# Mutating a minibinder against a TerB family protein

The target is a TerB family tellurite resistance protein from Burkholderiales, or possibly one domain of it.

Target sequence: MSETFNLSQLEAMWVLGLLLGEELPEHAASALEEGFDSEAILQLSICSPNEAEQIHQLFERILAEGGGGKMSKVDALKHYAKQISTSILSDKISPLEGAKLIWRATINSQEREFHELDSFIYAASEMEDRPEDKEFFEKAIREEAQRWEATDVSRNL

Starting binder sequence: MSEKSLKEIIEELRGEFRELWEEAEQYKDEIDPAEPWERFREAAPENLDPDDTPEERLRKYAEAQIEVLRELIEEARRRRREEEGQ

This is the structural model for those sequences.
């Protein structure tokens, strides 16, 4: 994964239930090192993990100040899929690992009518059932990742 | 010697807060769980300087929150004494 602070990526993971509140103080500390020093980021960076209410309120304030806090679960899935696709194509994670992360995110979202990620899910499921076809499904995942990396996930803010 | 990194300073401050929260836990029956957050929101430091380094700004916010926790703990001590008839 990229080591840089990326608020849209954090928002997507937060909306999808993939980001634990106790992880947020470290993300805020990284933001400070990169020069993001709003009041909410400063306060979040020194939170203890047991301050769950304060962590949640500070992160929501950070999102609101950055123009976020409005991302739907569908938009979050698209942002997350693009993020994971970039990691697959840069060899930061394997195609199977990336497809499984996307599959887990779709489950967590409970967006049962959103099917645009089904190619990742199908390939991950088939690779587990048919290991002899690994090269075929890894190629399919990389091709789908190329499509997602090129996708404009910007939304009206 | 090199100066502490920003991450080292953050960890030092987190340690100081941990100690205060442990003390506040001894008074959990006298402290409203929502009150520290409400007070922290109101306790923005008044002595910010546009020329402050990130370290100086961070310490000023931390000092303001530390003072809030100390005040809450002292208020909790007073409530307990009053309930005990002292």
């Amino acid at each position: 994964m990229s080591e840089t602070f990326n608020l849209s990526q954090l928002e997507a993971m937060w909306v999808l239930g993939l980001l634990l509140g106790e992880e947020l103080p470290e993300h805020a500390a990284s933001a400070l090192e990169e020069g993001f020093d709003s009041e909410a980021i400063l306060q979040l960076s020194i939170c203890s993990p047991n301050e769950a209410e304060q962590i949640h309120q500070l992160f929501e304030r950070i999102l609101a100040e950055g123009g976020g806090g409005k991302m739907s679960k569908v938009d979050a899935l698209k942002h997350y899929a693009k993020q994971i696709s970039t990691s697959i194509l840069s060899d930061k994670i394997s195609p199977l690992e990336g497809a499984k992360l996307i599959w887990r995110a779709t489950i967590n979202s409970q967006e049962r009518e959103f099917h645009e990620l089904d190619s990742f899910i199908y390939a991950a499921s088939e690779m587990e059932d048919r290991p002899e076809d690994k090269e075929f499904f890894e190629k399919a995942i990389r091709e789908e990742a190329q499509r997602w990396e090129a996708t404009d996930v910007s939304r009206n803010l | 010697m090199s100066e502490k990194s920003l991450k080292e300073i953050i960890e030092e401050l987190r340690g100081e807060f941990r100690e205060l929260w442990e003390e506040a836990e001894q008074y959990k029956d006298e402290i409203d769980p929502a009150e520290p957050w409400e007070r922290f929101r109101e306790a923005a430091p008044e002595n910010l300087d546009p020329d402050d380094t990130p370290e100086e700004r961070l310490r000023k916010y931390a000092e303001a929150q530390i003072e809030v926790l100390r005040e809450l703990i002292e208020e909790a001590r007073r409530r307990r004494r009053e309930e005990e008839g002292q």

All structures and outcomes here are computed predictions, untested by experiment.

## 1. Binder positions 6 and 62

What happens with tyrosine in place of Leu6, in helix 1, and tryptophan in place of Ala62, in helix 3? The mutant ranks lower than the parent sequence, here the starting design. Leu6 rests against the target's Leu32 and Glu33, while Ala62 grazes target Ile46. The larger rings may crowd these sites, but the mutant cannot be placed reliably on the target.

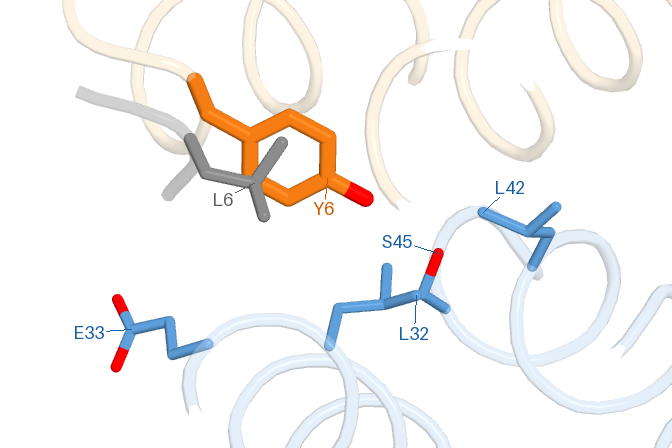
Tyrosine in place of Leu6, overlaid on the parent's pose, with the old side chain gray, the new one orange, and target Leu32, Glu33, Leu42 and Ser45 blue. Here and below, any dashes link polar atoms that lie close in one sampled model; a bond that most other predictions lack is treated as absent in the text.

## 2. Binder positions 11 and 58

How about alanine in place of Glu11 and methionine in place of Leu58? This is a predicted loss. Alanine removes a negative charge near target Glu26, which should help, but methionine replaces a branched side chain nestled against target Leu42 and Ile46. With no dependable model of the complex, neither mutation can be singled out.

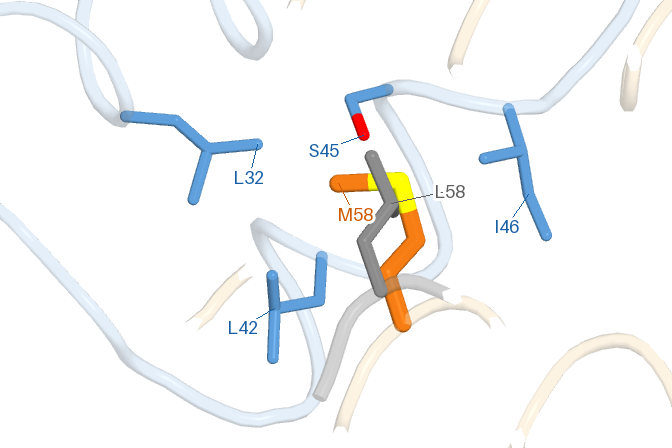
Methionine in place of Leu58, with target Leu32, Leu42, Ser45 and Ile46.

## 3. Binder positions 6 and 13

What if helix 1 carries glutamine in place of Leu6 and histidine in place of Leu13? The mutant is inferior by the score, and its placement is uncertain. The leucines cover target Leu32 and Ile46 respectively, and more polar side chains probably suit those greasy surfaces poorly.

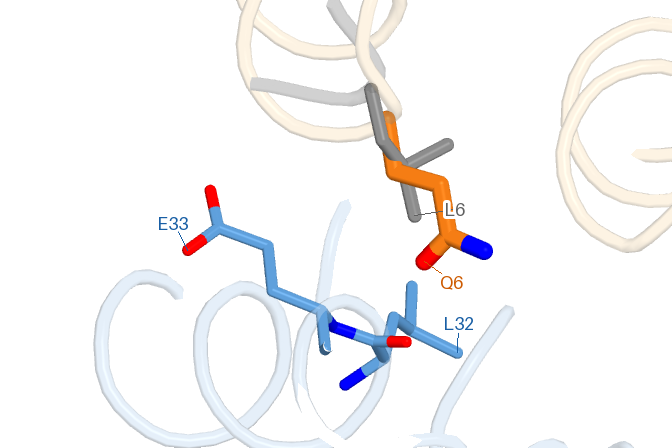
Glutamine in place of Leu6, with target Leu32 and Glu33.

## 4. Binder positions 10 and 44

What follows from alanine in place of Ile10 and isoleucine in place of Ala44? The predicted gain is large, and this mutant becomes the parent sequence. Ile10 lies against target Ala29 and Ser45, whereas alanine reaches only Ser45. In helix 2, Ala44 has no steady partner, and isoleucine just brushes target Gln43.

Elsewhere, the binder's Lys7, Arg14 and Trp21 gain contact with target Ser30, Cys47 and Ser48 respectively, although Lys7 and Arg14 lose their salt bridges to target Glu26. A smaller residue 10 may let helix 1 settle differently, but neither mutation is tested alone.

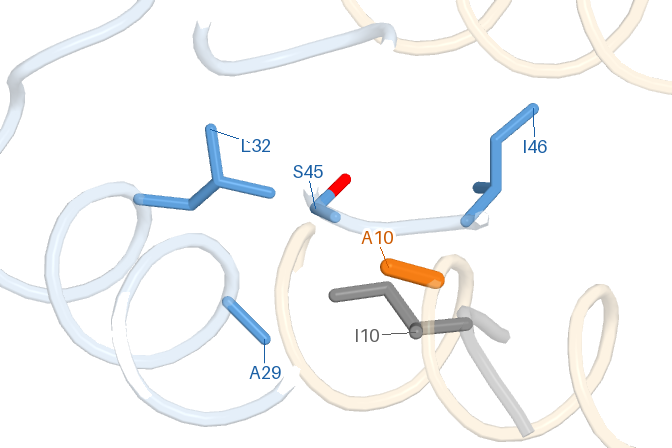
Alanine in place of Ile10, with target Ala29, Leu32, Ser45 and Ile46.

## 5. Binder position 13

How does phenylalanine in place of Leu13 fare? It ranks far lower. Both side chains meet target Ile46, but the binder's Lys7, Trp21 and Trp37 lose contact with target Ser30, Ser48 and Leu58 respectively. Being hydrophobic is apparently not enough: the rigid ring may shift the binder's seating.

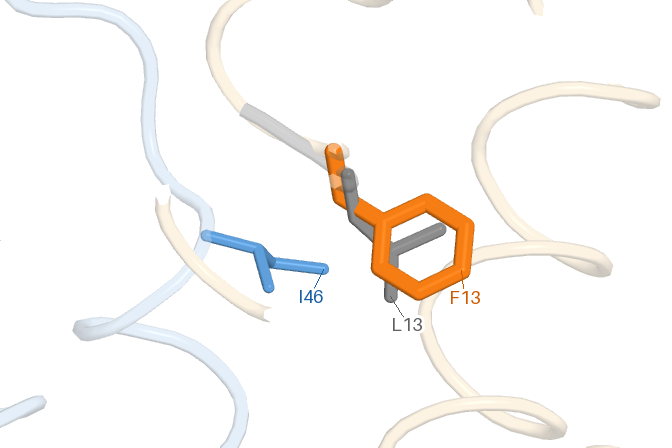
Phenylalanine in place of Leu13, with target Ile46.

## 6. Binder position 41

What does glutamine in place of Arg41, in helix 2, do? The mutant ranks about level, so the parent sequence stays. Arginine only skims the target's Arg61, while neutral glutamine hydrogen bonds to it and to target Gln43. The salt bridges to target Glu26 return, but binder Glu11 also brings its like charge close. Added polar contacts need not mean a net gain.

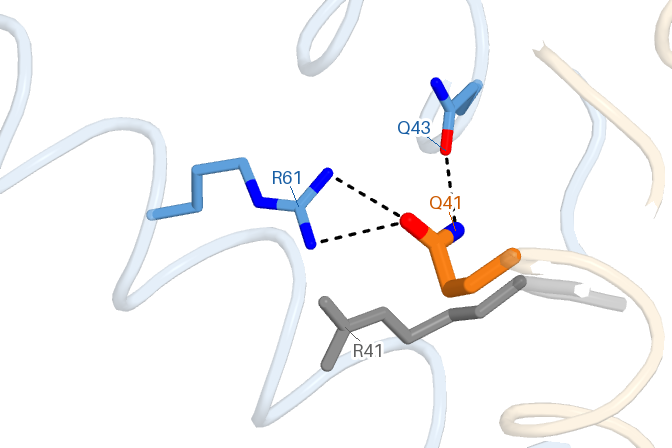
Glutamine in place of Arg41, with target Gln43 and Arg61.

## 7. Binder positions 61 and 62

What if helix 3 has lysine in place of Tyr61 and valine in place of Ala62? The result is a large predicted loss, with no trustworthy arrangement of the complex. Tyr61 hydrogen bonds to target Glu39 and leans on target Leu42 and Gln43. Lysine might pair with the glutamate but lacks the ring's broad surface, and valine may crowd target Ile46.

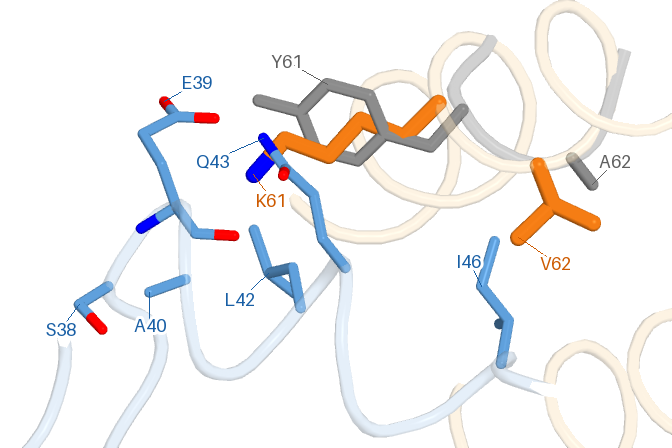
Lysine in place of Tyr61 and valine in place of Ala62, overlaid on the parent's pose, with target Glu39, Leu42, Gln43 and Ile46.

## 8. Binder positions 14 and 58

And glutamate in place of Arg14, with phenylalanine in place of Leu58? This mutant is far inferior by the score and cannot be positioned with confidence. Arg14 donates hydrogen bonds to the target's backbone at Pro25 and Ser45, and lies along target Ile46 and Cys47. Glutamate cannot donate those bonds and brings negative charge to an acidic surface. Phenylalanine may also fit poorly against target Leu42 and Ile46.

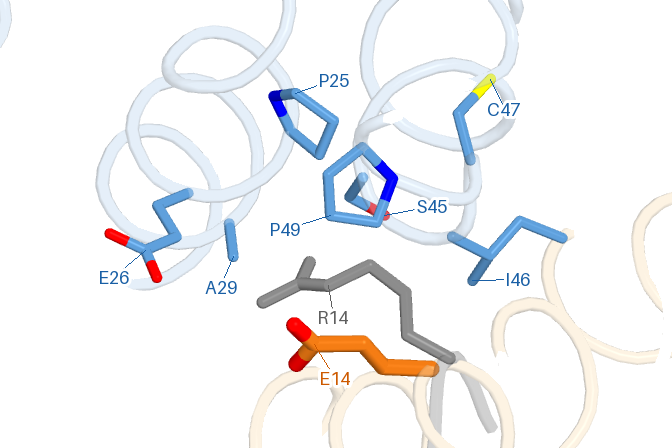
Glutamate in place of Arg14, overlaid on the parent's pose, with target Pro25, Glu26, Ser45, Ile46 and Cys47.

## 9. Binder positions 21 and 36

What comes of glycine in place of Trp21 and tyrosine in place of Pro36? The pair ranks lower. Trp21 covers target Ser48 and Glu51, while glycine makes no lasting contact and tends to loosen helices. Tyr36 adds a hydrogen bond to target Glu51 where proline has no steady partner, but this seemingly does not compensate.

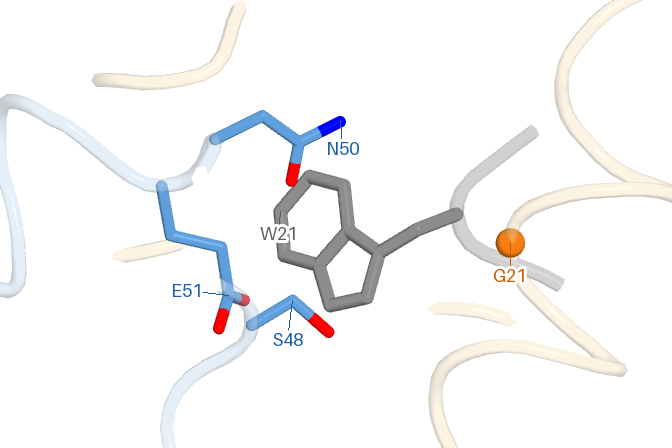
Glycine in place of Trp21, with target Ser48, Asn50 and Glu51.

## 10. Binder position 17

How does helix 1 respond to asparagine in place of Phe17? The mutant is superior by the score and becomes the parent sequence. Phenylalanine makes only glancing contact with target Ile46 and Ser48. Asparagine hydrogen bonds to the backbone of target Ile46 and to target Glu51, so a small amide appears to suit this polar edge of a helix.

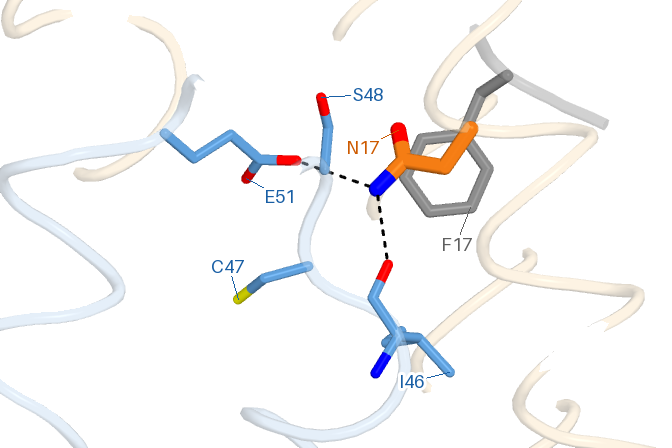
Asparagine in place of Phe17, with target Ile46, Cys47, Ser48 and Glu51.

## 11. Binder position 40

What about tyrosine in place of Phe40, in helix 2? The ranking is essentially unchanged, and phenylalanine stays. Both rings sit against target Gln43; tyrosine also hydrogen bonds to it and reaches target Gln54. The new bond may merely repay the cost of drawing a hydroxyl out of water.

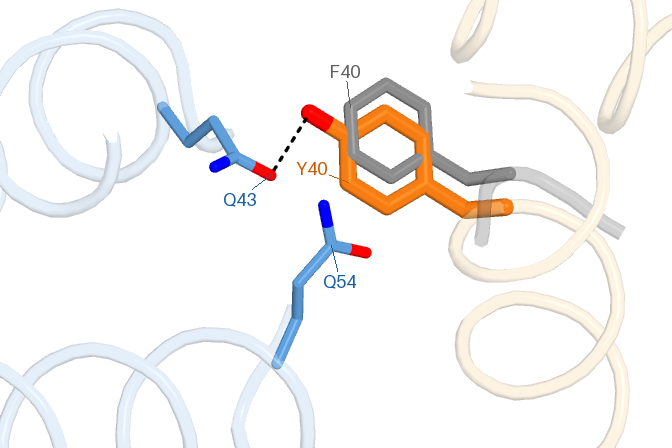
Tyrosine in place of Phe40, with target Gln43 and Gln54.

## 12. Binder positions 7 and 62

Where do arginine in place of Lys7 and isoleucine in place of Ala62 lead? They bring a large predicted loss. Lys7 lies across target Ala29, Ser30 and Glu33. Arginine leaves Ser30 and forms salt bridges with target Glu26 and Glu33, while isoleucine presses on target Ile46. Yet binder Asn17 loses its hydrogen bonds, suggesting that added bulk at either site displaces the binder.

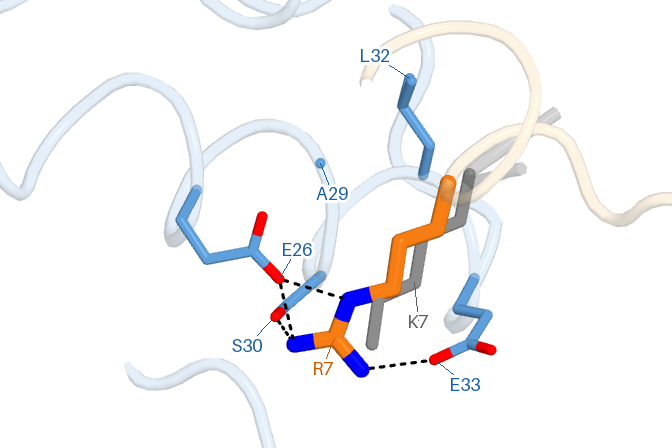
Arginine in place of Lys7, with target Glu26, Ala29, Ser30 and Glu33.

## 13. Binder positions 61 and 65

What is the effect of arginine in place of Tyr61 and alanine in place of Gln65? The mutant ranks far lower, and how it would sit is unclear. It gives up the ring against target Leu42 and Gln43, along with Gln65's hydrogen bond to target Glu51. Positive charge again seems a poor substitute for tyrosine, though a second mutation clouds both tests.

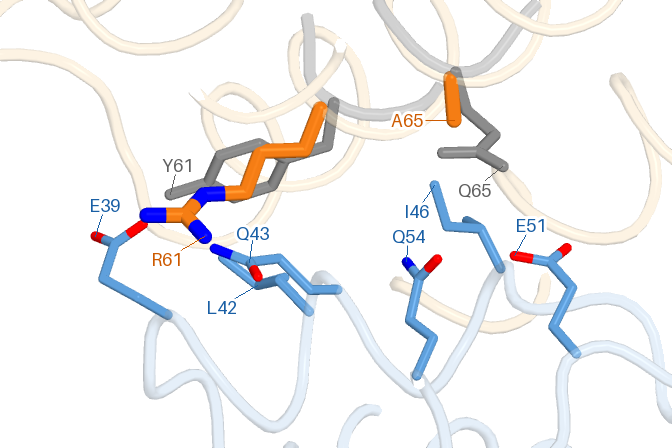
Arginine in place of Tyr61 and alanine in place of Gln65, overlaid on the parent's pose, with target Glu39, Leu42, Gln43 and Glu51.

## 14. Binder positions 40 and 54

How do histidine in place of Phe40 and arginine in place of Pro54 perform? Together they are inferior by the score. Histidine abandons target Gln43 and scarcely reaches target Glu51. Arginine keeps proline's contact with target Asp37 and adds a hydrogen bond to the backbone of target Leu32. The lost ring packing may outweigh that bond.

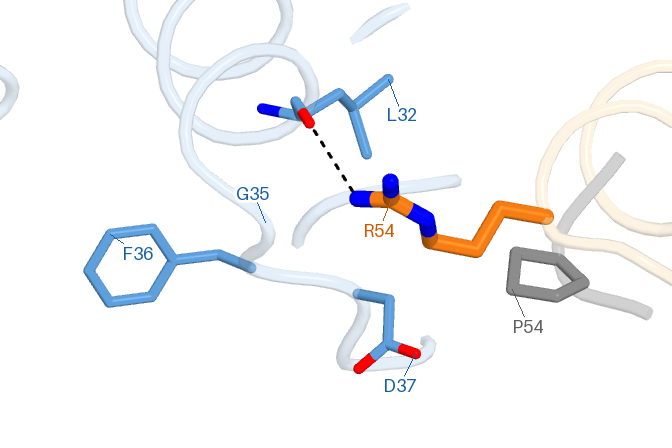
Arginine in place of Pro54, with target Leu32, Gly35, Phe36 and Asp37.

## 15. Binder positions 54 and 65

What if helix 3 takes alanine in place of Pro54 and lysine in place of Gln65? The mutant ranks higher, and both mutations are kept. Alanine, like proline, touches target Asp37. Where glutamine hydrogen bonds to target Glu51, lysine forms a salt bridge, while also lying against target Ile46 and hydrogen bonding to target Gln54. Its long chain and charged tip plausibly suit this mixed surface, though alanine may share the credit.

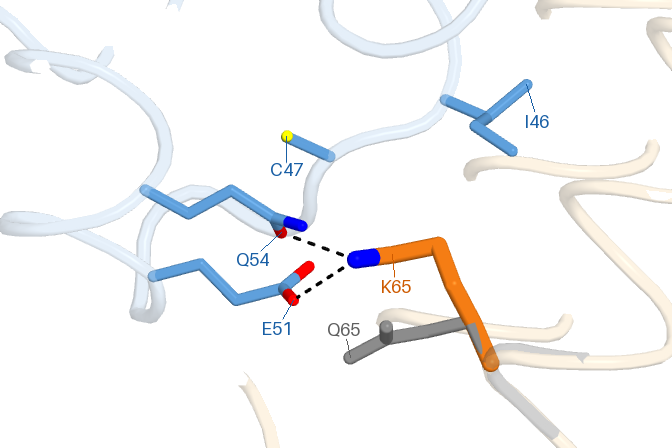
Lysine in place of Gln65, with target Ile46, Cys47, Glu51 and Gln54.

## What does this target want from a binder?

Mutant 15 is the best design overall, ranking far above the start with a confidently predicted interface. It carries the new residues Ala10, Asn17, Ile44, Ala54 and Lys65.

Final binder sequence: MSEKSLKEIAEELRGENRELWEEAEQYKDEIDPAEPWERFREAIPENLDPDDTAEERLRKYAEAKIEVLRELIEEARRRRREEEGQ

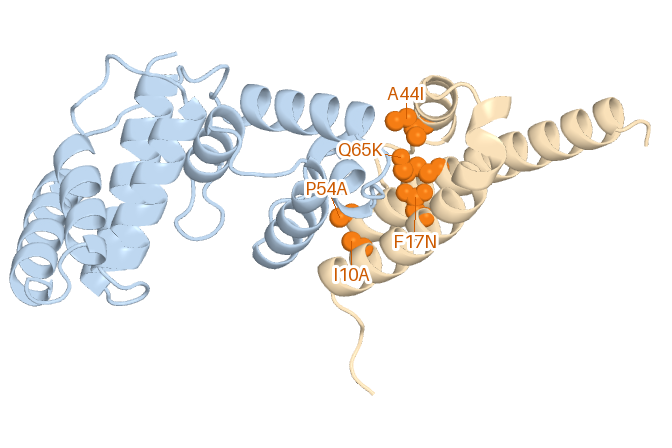
The final complex, with the target pale blue, the binder pale orange and side chains that differ from the start as orange spheres.

The predictions favor closely fitted cover for the target's Leu42 and Ile46, supplied by leucine at binder position 58 and tyrosine at 61, whose hydroxyl reaches target Glu39. Around that patch they favor hydrogen bond donors on the binder: Arg14 and Asn17 for the target's backbone, and Lys65 for its Glu51. The binder's Lys7 and Arg57 pair with target Glu33 and Glu39, and its Leu6 covers target Leu32. Aromatic rings complete the modelled interface, with Trp21 on the target's loop from Ser48 to Glu51, Trp37 on its Gln54 and Gln57, and Phe40 on its Gln43.

The predictions also favor leucine at binder position 13 and, judging from paired mutations, alanine at 10 and 62. They disfavor a ring at 13 and, again only in pairs, bulk at 62, an acid at 14, or removal of the rings at 21 and 61. Extra salt bridges or hydrogen bonds bring no reliable predicted gain when the surrounding fit is disturbed.